# Fitting a nanobody to BB0238

BB0238, from Borreliella burgdorferi, poses a problem of mixed chemistry. A short strand, a helix with acidic and basic side chains, and a loop rich in proline and phenylalanine lie together, so a binder must cover nonpolar surface while accommodating nearby polar groups. All structures and outcomes here are computational predictions, judged at the interface rather than measured.

Target sequence: GAMGAPKIEYIAQRERSKNQDKIIKFQFGKFARALISRNFDLFDSVIADKVNVMGQFESKNDFISTLSSASSKADADELEYLSVDDYYDLKSLKISKSNDTSFAVNVNAKKNDVTKNFPFWKERQTLIFTTEDDNNWFLSSIN

Starting nanobody: QVQLQESGGGLVQPGGSLRLSCAASGTTSSLRLMGWYRQAPGKERELVASIFRNGYTNYAESVEGRFTISRDNVKNTLYLQMNSLKPEDTAMYYCRDWKSDSWGQGTQVTVSS

Predicted starting complex, target first:
């Protein structure tokens, strides 16, 4: 009846929002794992073709090269023991919708033997994930 | 295809100042991100400071507040102003351009009484 239709629509909207949050968390996790593993293919799968880094647009390849070359200076043994918790305080992670095609991930980041050599590693980061097809979400900004 | 040449190193007393310069030549239209690294004997090379073309800067915790990185995009020159120098700052200092993955030959900074 009439009393059920508005409630059903509200529940559906809540479920869609939960699904989008899960997708964004998954994409953030992919980026974090790429940092740990220094895996070019994983980076390539999560980073947009053009990315805004600290207010400066960079090609995907330039951005990946910056991240990969900085991480190559770490001791191989130290890389073996690092986890996502060594890069980010996951309890601080908050996701918010900027618009229909854009989500922000706000998170506290950590210094470690890898990230101390990154030329842009701030303690408070905002990562923006965007989509052009509503299905595939890519990192398009980090500040 | 970018050549980098550092200068300005030397011997200085603790508390003193030095200004390092890095002249870039070659295909300099693509300089997007430059920085300074240092390497002390027996230690790994470490990032000291970096600067994007748009002016965003990043510093190692050990030098923040004492060192200032800057760049002149017309002259294609990178600078490092080093104030309040400590013996722990003693190292060979290297200029880097990320796009070309180019490094200079280095300039020695020695802080000693």
């Amino acid at each position: 009846g009439a009393m059920g239709a508005p409630k059903i629509e509200y529940i559906a909207q809540r479920e869609r929002s939960k699904n989008q949050d899960k997708i964004i968390k998954f994409q953030f996790g992919k980026f974090a794992r790429a940092l740990i593993s220094r895996n070019f293919d994983l980076f390539d799968s999560v980073i947009a073709d053009k990315v805004n880094v600290m207010g400066q647009f960079e090609s995907k390849n330039d951005f990946i090269s910056t991240l990969s070359s900085a991480s190559s200076k770490a001791d191989a043994d130290e890389l073996e023991y690092l986890s996502v918790d060594d890069y980010y305080d996951l309890k601080s992670l908050k996701i918010s919708k900027s618009n229909d095609t854009s989500f922000a991930v706000n998170v506290n980041a950590k210094k470690n033997d890898v990230t101390k050599n990154f030329p842009f590693w701030k303690e408070r980061q905002t990562l923006i994930f965007t989509t052009e097809d509503d299905n595939n979400w890519f990192l398009s900004s980090i500040n | 295809q970018v050549q980098l040449q550092e200068s300005g190193g030397g011997l200085v007393q603790p508390g003193g100042s030095l200004r390092l310069s890095c002249a870039a030549s070659g295909t300099t239209s693509s300089l997007r991100l430059m920085g300074w690294y240092r390497q002390a004997p027996g230690k790994e090379r470490e990032l000291v400071a970096s600067i994007f073309r748009n002016g965003y800067t990043n510093y190692a915790e050990s030098v923040e507040g004492r060192f200032t990185i800057s760049r002149d995009n017309v002259k294609n020159t990178l600078y490092l102003q080093m104030n309040s120098l400590k013996p722990e700052d003693t190292a060979m200092y290297y200029c880097r351009d990320w796009k070309s993955d180019s490094w200079g030959q280095g300039t020695q900074v020695t802080v000693s009484s």

Numbering is sequential along each chain, without an antibody scheme.

## CDR3 and the target helix

The first candidate carries p.Arg96His in CDR3, and its predicted affinity improves. Arginine hydrogen-bonds to target Ser69, whereas histidine holds no consistent contact, though binder Asn54 now packs against target Gln56. Removing a long cation near target Lys73 may be what helps. The swap is kept.

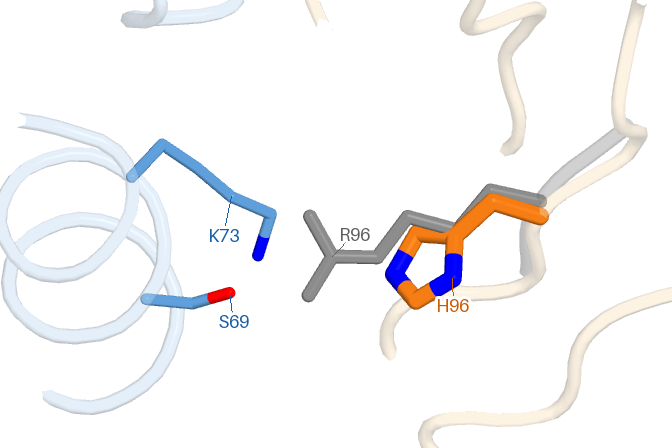
The p.Arg96His swap near target Ser69 and Lys73, with the old side chain gray, the new one orange and target residues blue. Dashes in these pictures mark polar contacts in a single prediction; only those that persist from model to model count as bonds in the text.

Combining p.Leu33Val (CDR1), p.Arg53Leu (CDR2) and p.Trp98Phe (CDR3) gives stronger predicted binding than the best design so far. Val33 still meets target Pro119, and Leu53 retains the backbone hydrogen bond to target Gln56. Phe98 keeps tryptophan's packing on target Thr66 and Pro119, adding Ala70 and a backbone hydrogen bond to Ser69. No swap can be credited alone, and all three carry forward.

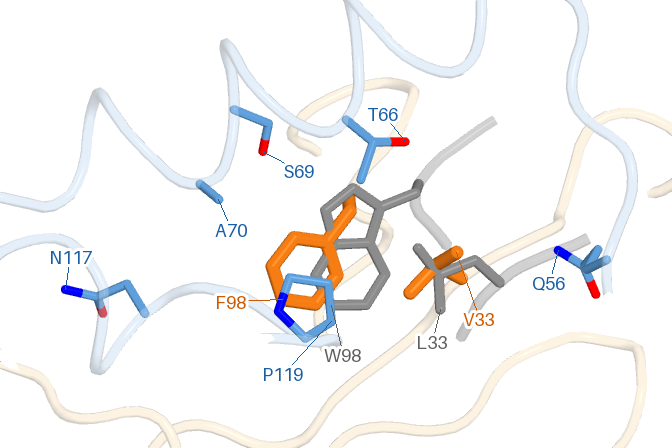
The p.Trp98Phe and p.Leu33Val swaps with target Gln56, Thr66, Ser69, Ala70 and Pro119.

The predicted effect of p.Phe98Leu is strongly detrimental. Leucine still reaches target Thr66 and Pro119 but loses Ala70 and the bond to Ser69. A flat ring probably spans the space between helix and loop better than a branched chain.

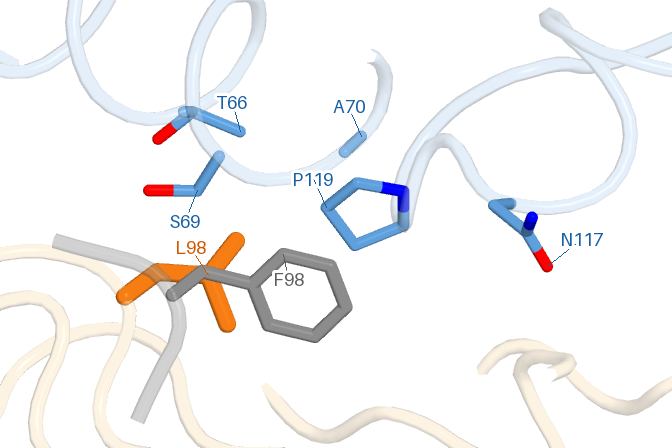
The p.Phe98Leu swap with target Thr66, Ser69, Ala70 and Pro119.

## Around CDR2 and CDR3

With p.Tyr59Leu in CDR2, predicted affinity is essentially unaltered. Tyrosine only grazes target Lys111 and leucine has no lasting contact, suggesting a peripheral position. Tyr59 stays.

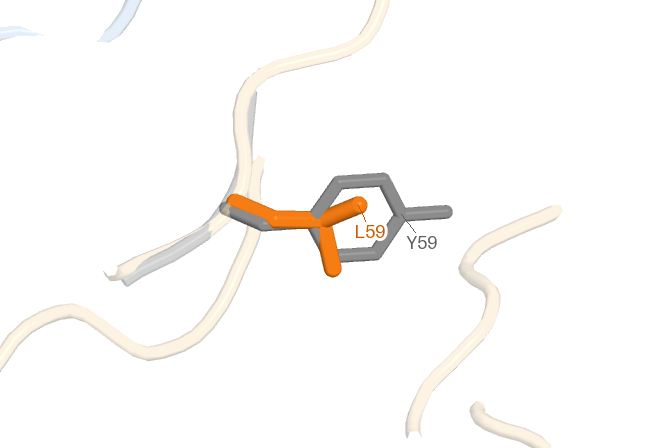
The p.Tyr59Leu swap, with no target residue near enough to draw.

A candidate joining p.Phe52Gly, p.Leu53Asn and p.Phe98Leu is predicted to bind far more weakly. It has no reliable placement, so new contacts cannot be read. Glycine removes a CDR2 ring that covers target Val53, Met54, Gln56, Pro119 and Phe120, but Leu98 is already costly alone, and the blame cannot be divided.

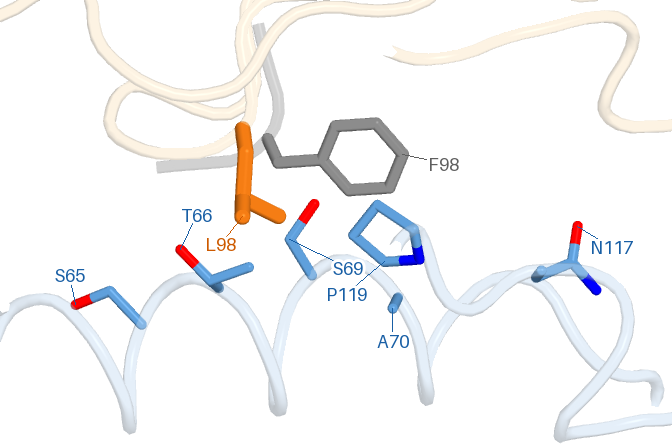
The p.Phe98Leu swap, overlaid on the earlier design's pose, near target Thr66, Ala70 and Pro119.

Reverting with p.His96Arg has a large detrimental effect on predicted affinity. In the best design so far, histidine now hydrogen-bonds to target Ser69 and Lys73 and packs against the lysine. Arginine contacts only Ser69, and binder Tyr37 also loses Lys73. Both comparisons at this position fit the idea that arginine's charge or length is unwelcome beside that lysine.

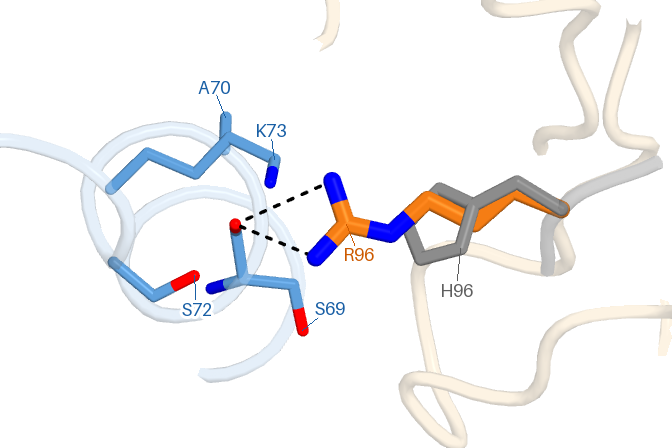
The p.His96Arg swap with target Ser69, Ala70, Ser72 and Lys73.

For p.Leu53Tyr, computed affinity is about the same. Either residue bonds to target Gln56 through its backbone, which probably makes the side chain secondary. Leu53 stays.

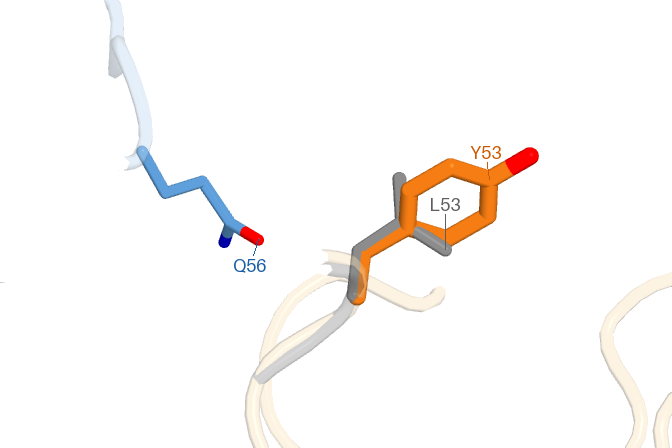
The p.Leu53Tyr swap beside target Gln56.

## The CDR1 edge and the aromatic contacts

The CDR1 candidate p.Arg32Gln is predicted to bind about as strongly as the best design so far. Arginine's salt bridge to target Glu58 and hydrogen bond to the Phe57 backbone give way to a hydrogen bond with Gln56. Binder Glu44 also gains a salt bridge to target Lys116, so the loss may be offset, or simply small. Arg32 stays.

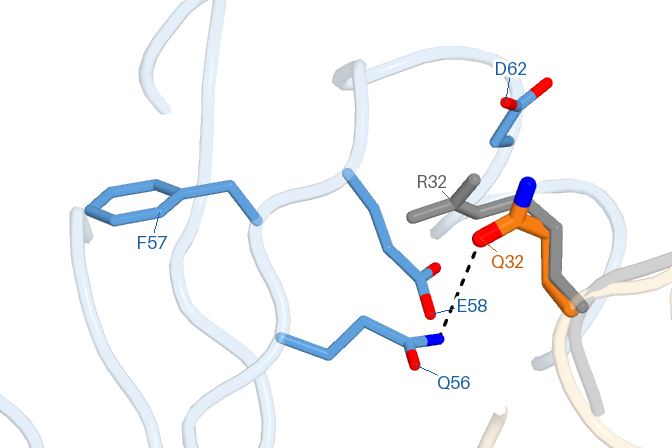
The p.Arg32Gln swap with target Gln56, Phe57, Glu58 and Asp62.

Together, p.Phe52Thr, p.Asn54Thr and p.Phe98Val have a strongly detrimental predicted effect. No dependable pose emerges. Both rings are gone, along with the CDR2 amide that bonds to the backbone of target Met54 and Gly55, so this candidate cannot show which loss matters most.

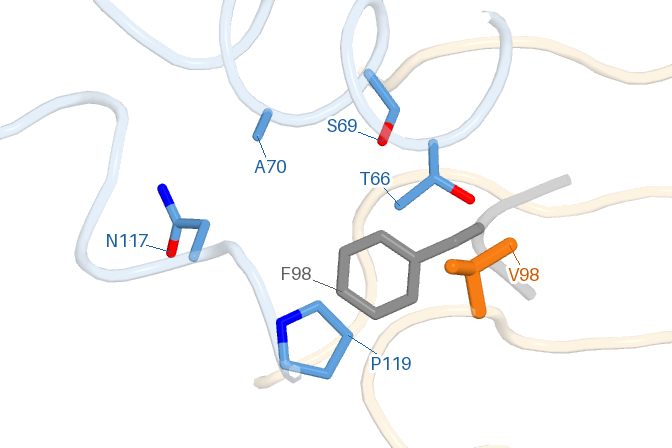
The p.Phe98Val swap near target Thr66, Ser69, Ala70 and Pro119.

With p.Tyr56Asp in CDR2, predicted affinity is severely compromised. Tyrosine lies against target Met54 and Phe120, while aspartate merely brushes Met54 and Gly55. A short, charged group is probably poor cover for this nonpolar surface. The Phe120 contact alone is an unlikely explanation, since it also disappears in candidates whose predicted affinity holds steady.

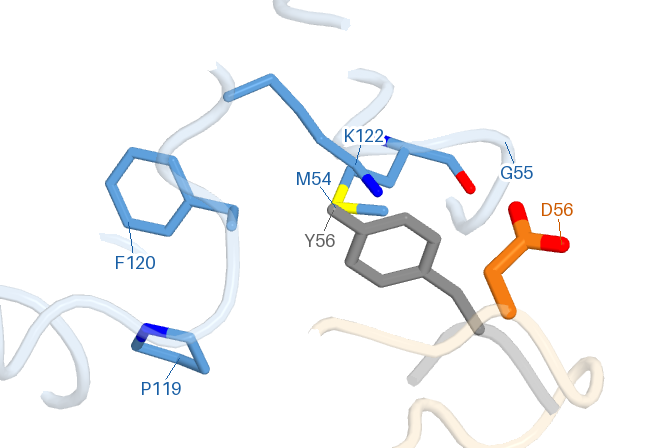
The p.Tyr56Asp swap with target Met54, Gly55, Phe120 and Lys122.

The p.Phe98Tyr candidate is expected to bind about as well as the best design so far. Tyrosine preserves phenylalanine's contacts and adds a hydrogen bond to the backbone of target Asn117. That bond may only repay the cost of taking the hydroxyl out of water. Phe98 stays.

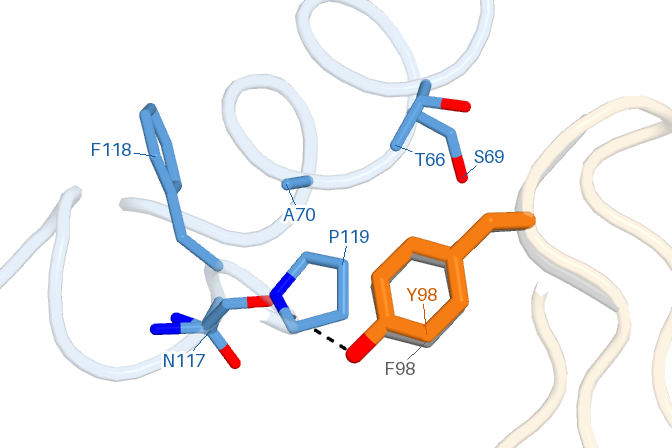
The p.Phe98Tyr swap with target Thr66, Ser69, Ala70, Asn117 and Pro119.

The predicted effect of p.Phe52Tyr, p.Tyr56Trp and p.Phe98Met together is detrimental. Tyr52 loses target Met54 and Phe120, although Trp56 keeps its predecessor's packing on both. Met98 retains the bond to target Ser69 but misses Ala70. Looser packing at either 52 or 98 could account for the result, and no swap is isolated.

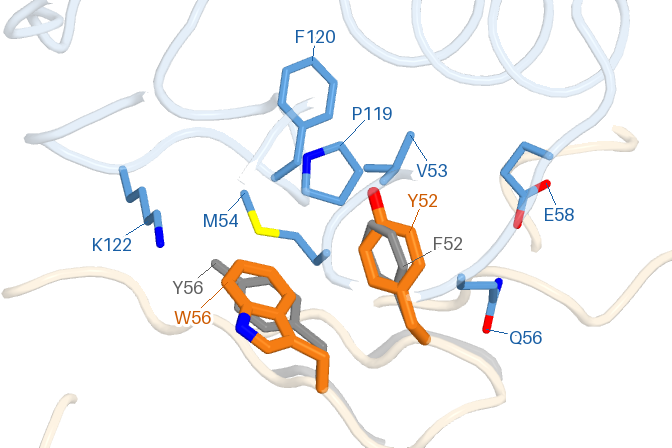
The p.Phe52Tyr and p.Tyr56Trp swaps with target Val53, Met54, Gln56, Pro119 and Phe120.

On its own, p.Phe98Val leaves predicted affinity badly compromised. Valine touches only target Thr66, giving up Ala70, Pro119 and the Ser69 bond, and binder His96 loses its hydrogen bonds too. Valine appears too short to bridge helix and loop.

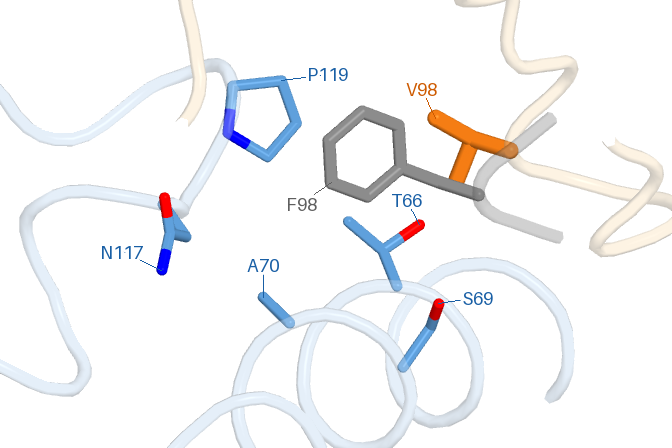
The p.Phe98Val swap with target Thr66, Ser69, Ala70 and Pro119.

## The strand and its surroundings

The p.Asn54Arg candidate is predicted to bind more weakly. Arginine keeps the packing and backbone bond with target Gln56 but loses asparagine's hydrogen bonds to the Met54 and Gly55 backbone. The short amide seems better sized to reach those groups.

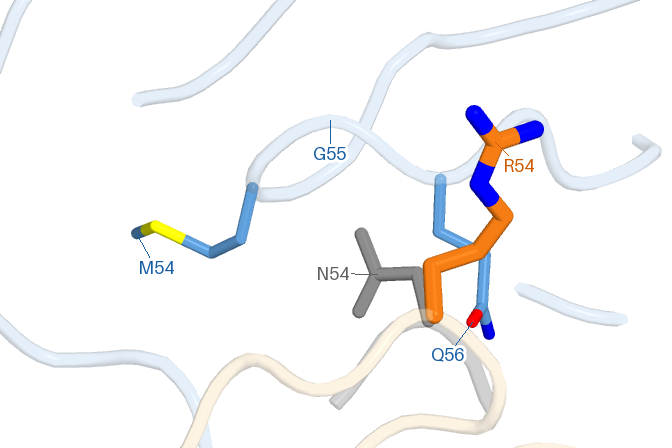
The p.Asn54Arg swap with target Met54, Gly55 and Gln56.

In CDR3, p.Lys99Ile has a beneficial predicted effect. Isoleucine still packs against target Asp62 but gives up lysine's salt bridge. Binder Arg32 regains a backbone bond to target Gln56, while binder His96 and Asp101 lose hydrogen bonds to the helix. These contacts do not clearly explain the gain, though exposed salt bridges often contribute little. The swap is kept.

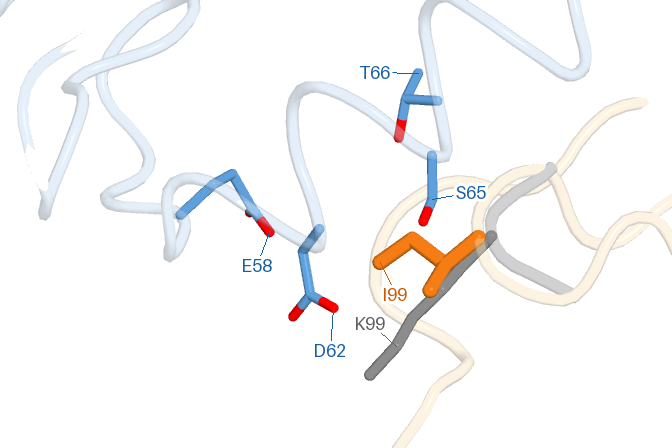
The p.Lys99Ile swap with target Glu58, Asp62, Ser65 and Thr66.

With p.Phe52Asp, predicted affinity is severely compromised, and the binder has no trustworthy placement. Phenylalanine lies across target Val53, Met54, Gln56, Pro119 and Phe120. Aspartate presumably leaves this largely nonpolar patch uncovered and brings a charge that is costly to bury.

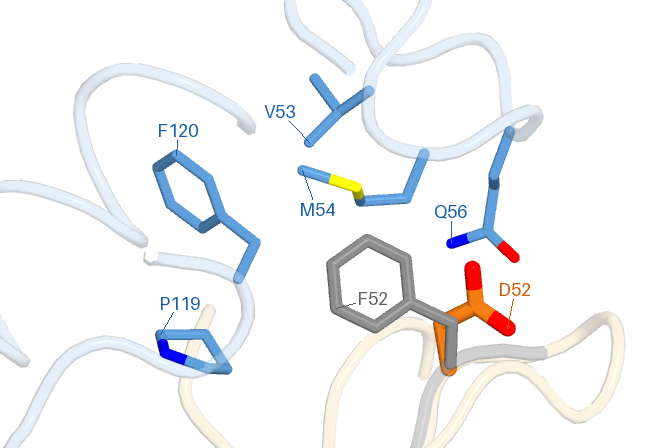
The p.Phe52Asp swap, overlaid on the earlier design's pose, with target Val53, Met54, Gln56, Pro119 and Phe120.

## What BB0238 asks of a binder

The best design overall carries p.Leu33Val, p.Arg53Leu, p.Arg96His, p.Trp98Phe and p.Lys99Ile. Its predicted binding is far stronger than the starting nanobody's, and its interface is modelled with confidence.

Final sequence: QVQLQESGGGLVQPGGSLRLSCAASGTTSSLRVMGWYRQAPGKERELVASIFLNGYTNYAESVEGRFTISRDNVKNTLYLQMNSLKPEDTAMYYCHDFISDSWGQGTQVTVSS

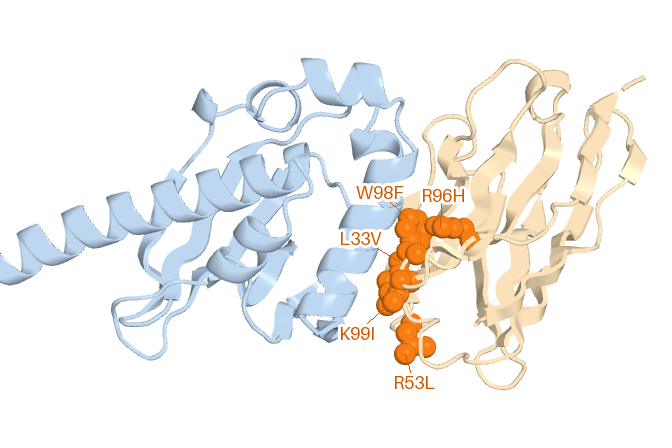
The whole final complex, with the target pale blue, the binder pale orange and side chains that differ from the start as orange spheres.

The predictions favor aromatic rings at three binder positions. Phe52 joins the target's strand to its Pro119 and Phe120 loop, Tyr56 covers target Met54 and Phe120, and phenylalanine or tyrosine at 98 bridges the helix and Pro119. Around these, they favor asparagine at 54 for the target's backbone, histidine at 96 beside target Lys73, and isoleucine over lysine at 99. Binder positions 32, 53 and 59 tolerate the alternatives tried alone.

The same predictions argue against aspartate at 52 or 56, leucine or valine at 98, and arginine at 54 or 96. At this site, they reward well-fitted rings and compact polar groups more than salt bridges to the target's acidic residues.